Engineer: Which surface does this nanobody cover on its target, a bacterial DNA topoisomerase I sequence?

The target: MIKMGRYGKFMACSNFPDCRNTKAIVKSIGVTCPKCKEGEVVERKSKKNRIFYGCSKYPECDFISWDKPIGRDCPKCDHFLVENKKGKTTQVVCSNCDYKEEAQK

The starting nanobody: QVQLQESGGGLVQAGGSLRLSCAASGNTSSILEVGWYRQAPGKERELVAGIDGRGDEDYADSVKGRFTISRDNAKNTVYLQMNSLKPEDTAVYYCAVEMPSPYYPPPYTMYWGQGTQVTVSS

Analyst: Mainly strands and loops bearing the target's basic Lys47, Lys48 and Arg50 and aromatic Phe52, Tyr58 and Trp66. Structures and outcomes here all come from computation, not experiment. Numbering is sequential along each chain, not an antibody scheme. Each design mutates the best design so far, is compared with it, and replaces it only if superior.

Engineer: Take E98Q with P100D, in CDR3. Glu98 lies against target Lys47 and hydrogen-bonds to its backbone. Pro100 rests on target Phe52 and Tyr58, with a backbone hydrogen bond to the latter.

Analyst: This is predicted to bind far worse, and no reliable pose emerges. Losing an acid near lysine or putting one against aromatic rings could each be costly.

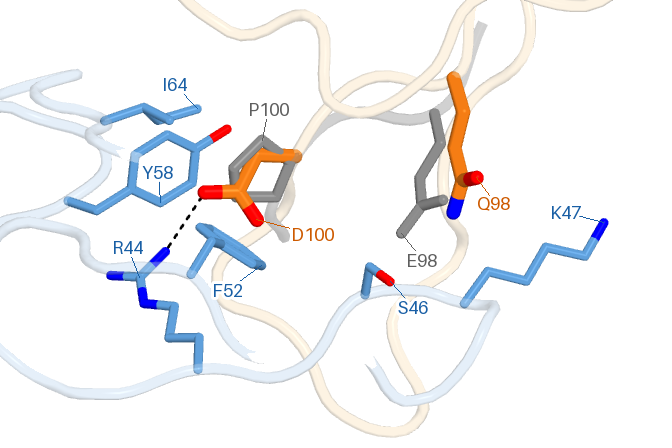
E98Q and P100D near target Lys47, Phe52 and Tyr58, with old side chains gray, new ones orange and target residues blue. Each close-up shows one of several predicted models, with close polar atoms joined by dashes; some don't hold up in repeat predictions, and the text doesn't count them.

Engineer: What about Y104P and Y108W, further along CDR3? The tyrosines touch target Lys23 and Lys47, respectively.

Analyst: The score is about level. Pro104 meets target Thr22, Lys23 and Ala24, and Trp108 keeps the Lys47 contact, so Tyr104's ring seems dispensable.

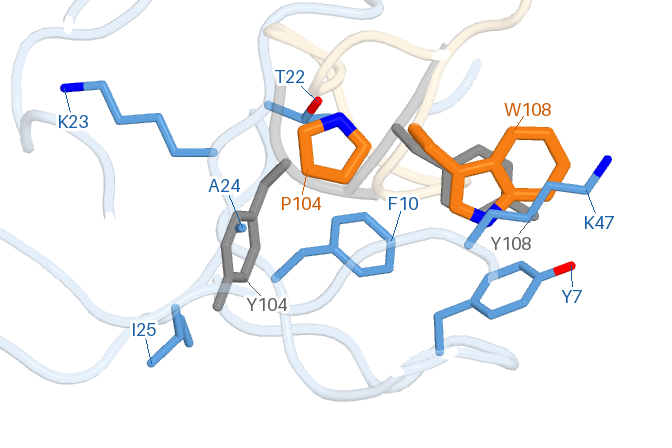
Y104P and Y108W with target Thr22, Lys23, Ala24 and Lys47.

Engineer: And Y104L with P105Q, where the proline sits against target Phe10?

Analyst: Predicted binding is essentially unchanged. Leu104 only grazes target Thr22, while Gln105 and Pro106 meet target Tyr7. This stretch appears adaptable.

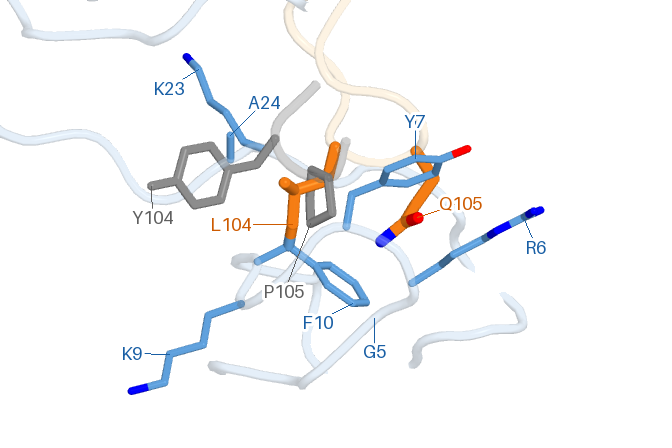
Y104L and P105Q with target Tyr7, Phe10 and Lys23.

Engineer: N27A changes a CDR1 residue that brushes target Asp62, and E98P replaces the partner of target Lys47.

Analyst: The pair is far inferior by the score, with no trustworthy pose. Proline lacks glutamate's charge and constrains the backbone, a plausible cause, though N27A may contribute.

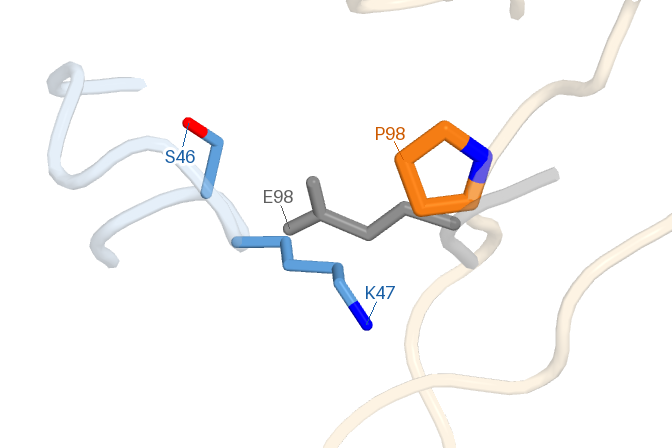
E98P beside target Ser46 and Lys47.

Engineer: Suppose the tyrosines touching target Lys23 and Lys47 change through Y104W and Y108R.

Analyst: A weaker binder is expected. Trp104 reaches target Gly5, Tyr7, Phe10 and Thr22, but Arg108 finds no stable partner, and two nearby prolines lose contacts. A positive charge probably suits Lys47 less than a ring does.

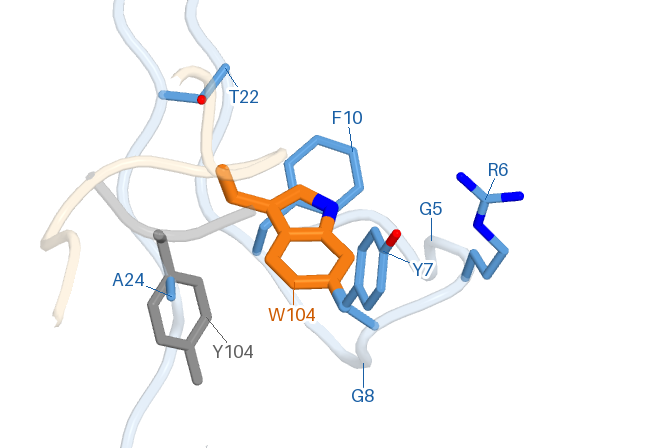
Y104W with target Gly5, Tyr7, Phe10 and Thr22.

Engineer: How about Y104V, again by target Lys23, with P106E, where the proline skims target Tyr7?

Analyst: It comes out roughly even by the score. Val104 nestles among target Phe10, Thr22, Lys23 and Ala24, and Glu106 lies against Tyr7. The added contacts bring no evident gain.

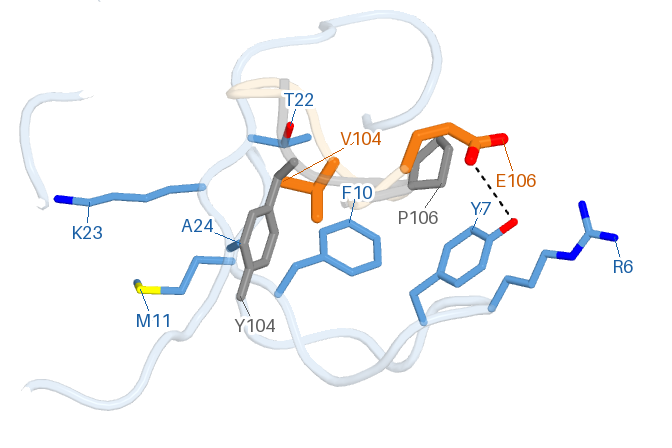
Y104V and P106E with target Tyr7, Phe10 and Thr22.

Engineer: E98H and P100V alter the residues against target Lys47 and the Phe52–Tyr58 pair.

Analyst: Binding is predicted to be much worse, and the pose is uncertain. Valine stays hydrophobic, so the lost acid, proline's shape, or both may matter.

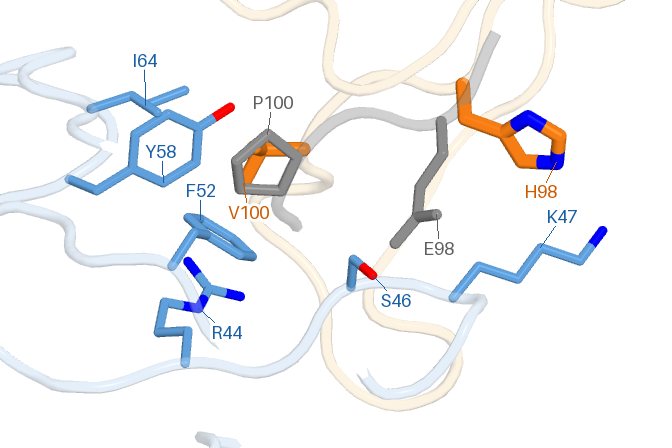
E98H and P100V near target Lys47, Phe52 and Tyr58.

Engineer: Consider D56N and P105Y. Asp56, in CDR2, has a marginal contact with target Arg50, and Pro105 touches target Phe10.

Analyst: This is predicted to bind better and becomes the best design so far. Asn56 settles against Arg50, and Tyr105's backbone hydrogen-bonds to target Thr22. Unlike proline, tyrosine has a backbone NH to donate, which might help, but either mutation could be responsible.

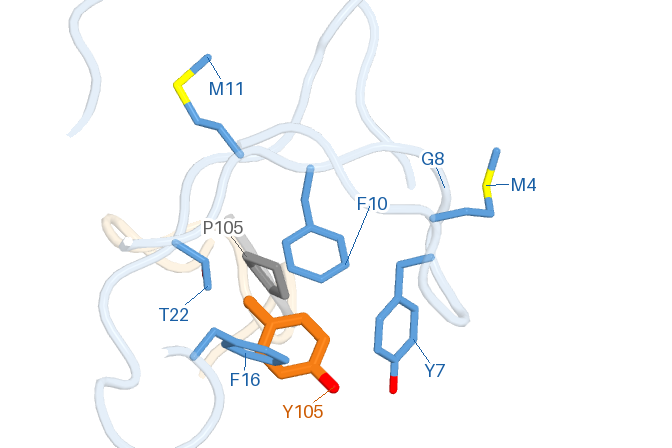
P105Y with target Tyr7, Phe10 and Thr22.

Engineer: Then M99K with Y108W? Met99 grazes target Tyr58, and Tyr108 now touches target Tyr7 and Lys47.

Analyst: It is superior by the score, so both mutations carry forward. The new residues keep the same partners, nanobody Ser29 packs against target Asp62, and Tyr105 loses its hydrogen bond. These contacts don't clearly explain the gain.

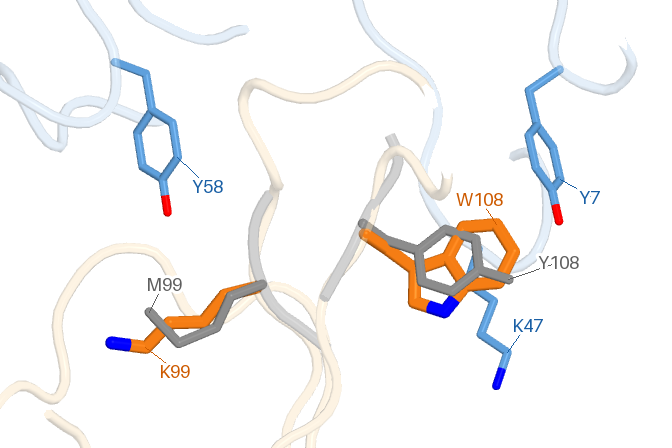
M99K and Y108W with target Tyr7, Lys47 and Tyr58.

Engineer: P106E and P107G replace two prolines lying against target Tyr7. Pro107's backbone also hydrogen-bonds to target Arg44.

Analyst: A stronger binder is expected, and this becomes the best design so far. The pose shifts: Glu106 meets target Ala24, Gly107 only skims Arg44, and Tyr104's backbone bonds to Arg44 instead. Nanobody Ser30 and Leu32 gain target Tyr58 and Ser46, respectively. Removing two rigid residues may let CDR3 settle differently.

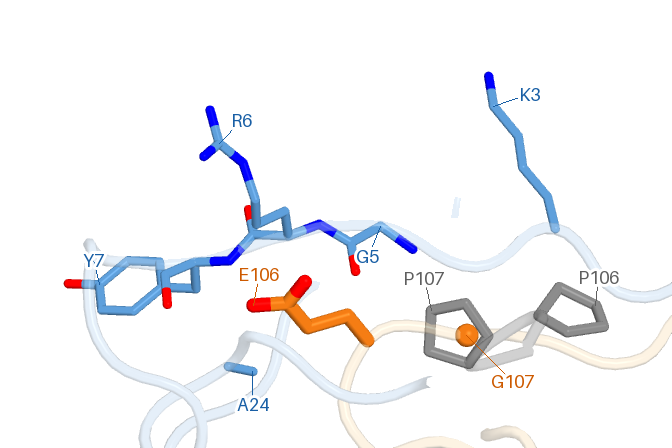
P106E and P107G with target Tyr7 and Ala24, the old binder laid onto the new pose.

Engineer: What of S30A with T109E? Ser30 touches target Tyr58 and hydrogen-bonds to target Asp62's backbone, while Thr109 has no lasting contact.

Analyst: The score hardly moves, so neither stays. Ala30 keeps the Tyr58 contact without the hydrogen bond, and Glu109 brushes target Gly5 and Arg6. That bond may be expendable.

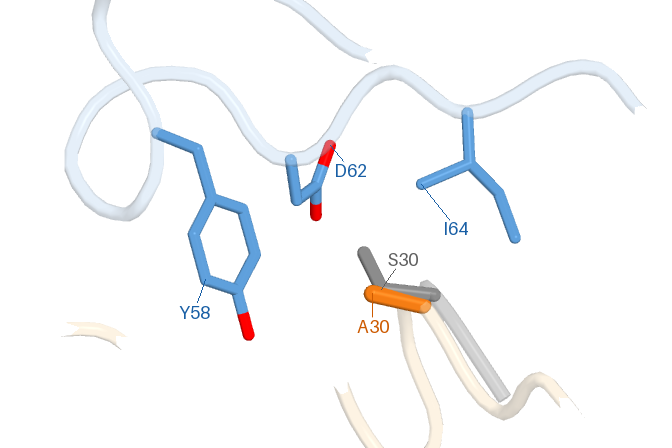
S30A with target Tyr58, Asp62 and Ile64.

Engineer: Now I31F and D52M. Ile31 grazes target Ile64. Asp52, in CDR2, forms a salt bridge with target Arg50 and touches target Trp66.

Analyst: The design is inferior by the score. Phe31 still only grazes Ile64, and the pose shifts. Met52 touches both partners but cannot form the salt bridge, a likely cost.

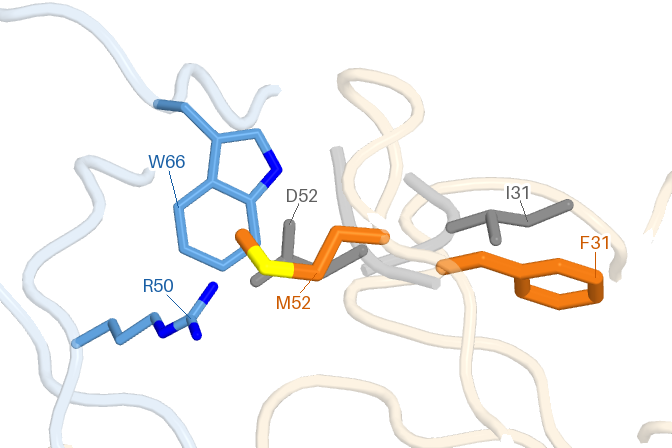
I31F and D52M with target Arg50 and Trp66.

Engineer: G53D changes a glycine just touching target Trp66, and P100L the proline on target Phe52 and Tyr58.

Analyst: It is expected to be a much weaker binder, and no dependable pose appears. Either position may have little room for a different shape.

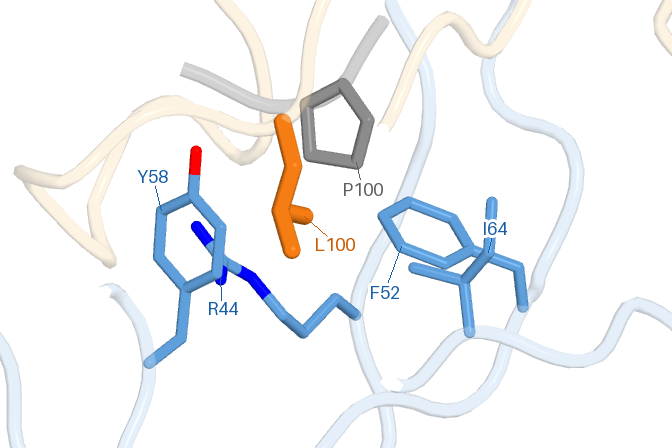
P100L with target Arg44, Phe52 and Tyr58.

Engineer: And P100M at that aromatic pair, with I31L at the light contact with target Ile64?

Analyst: By the score, it is far inferior. Leu31 still skims Ile64, and Met100 keeps proline's contacts and adds target Arg44. However, the pose shifts and Tyr104 loses its bond to Arg44. Proline's rigidity may matter more than hydrophobicity.

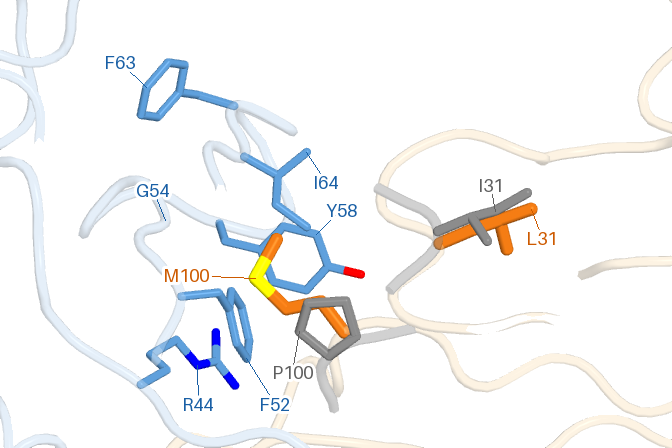
I31L and P100M with target Arg44, Phe52, Tyr58 and Ile64.

Engineer: G53L replaces the glycine by target Trp66. It comes with D58W, where nanobody Asp58 forms salt bridges with target Lys48 and Arg50.

Analyst: The pair is predicted to bind far worse. In a shifted pose, Leu53 meets target Ile64 and Trp66, but Trp58 hardly reaches Lys48. The lost salt bridges probably hurt, and leucine may crowd Asp52 away from Trp66.

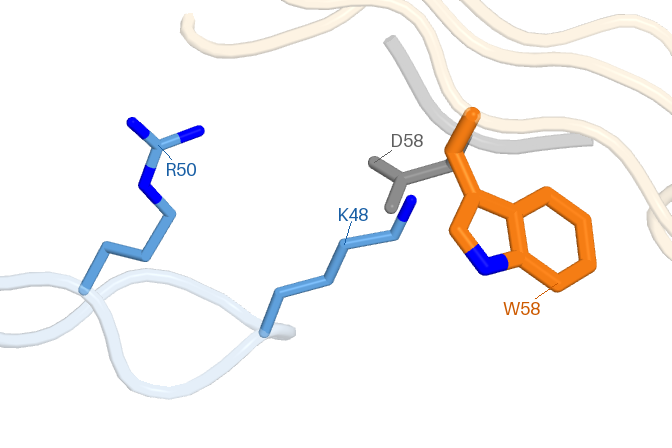
D58W with target Lys48 and Arg50.

Engineer: What about D52E and Y104E? Asp52 contacts target Arg50 and Trp66, and Tyr104's backbone bonds to target Arg44.

Analyst: This is expected to be a weaker binder. Glu52 keeps the salt bridge and Trp66 contact, but the pose shifts and Glu104 loses the hydrogen bond. Glutamate's extra length at 52 could be responsible, as could the change at 104.

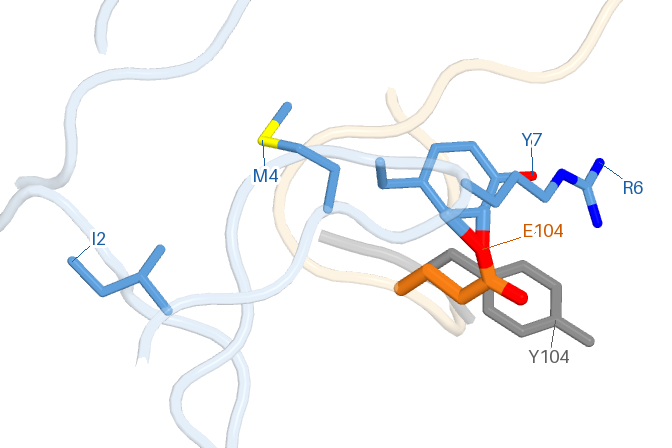
Y104E with target Met4, Arg6 and Tyr7.

Engineer: Which design is best overall?

Analyst: The one carrying D56N, M99K, P105Y, P106E, P107G and Y108W. It is predicted to bind far better than the start, with a confidently modelled interface.

Its sequence: QVQLQESGGGLVQAGGSLRLSCAASGNTSSILEVGWYRQAPGKERELVAGIDGRGNEDYADSVKGRFTISRDNAKNTVYLQMNSLKPEDTAVYYCAVEKPSPYYYEGWTMYWGQGTQVTVSS

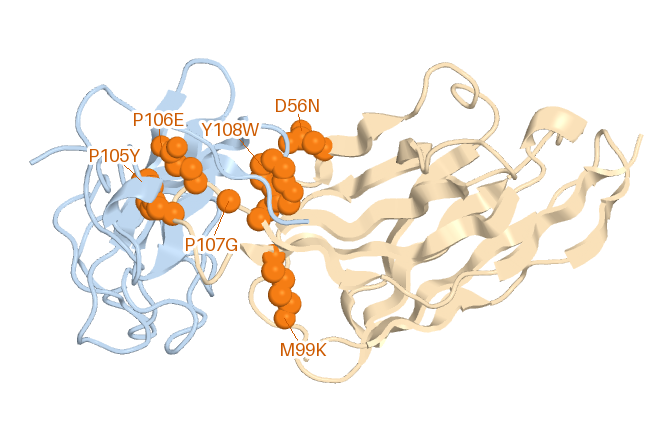
The final complex, target pale blue and nanobody pale orange, with side chains that differ from the start as orange spheres.

Engineer: So what does this target want from a binder?

Analyst: The predictions favor acids facing its basic patch: nanobody Glu33 at Lys48, Asp52 at Arg50, Asp58 at both, and Glu98 at Lys47. Its aromatics take compact nonpolar partners, Pro100 on Phe52 and Tyr58, and Leu32 on Phe52 and Trp66. Nanobody Arg54 pairs with target Asp67.

In CDR3 they favor an aromatic at 108 against target Lys47, fewer prolines at 105–107, and Tyr105, which ends up spread across target Ala24, Val26, Val42, Glu43 and Arg44. They argue against replacing Glu98, Pro100, Asp52 or Asp58, enlarging Gly53, or putting arginine at 108. All mutations come in pairs, so each individual preference remains an inference.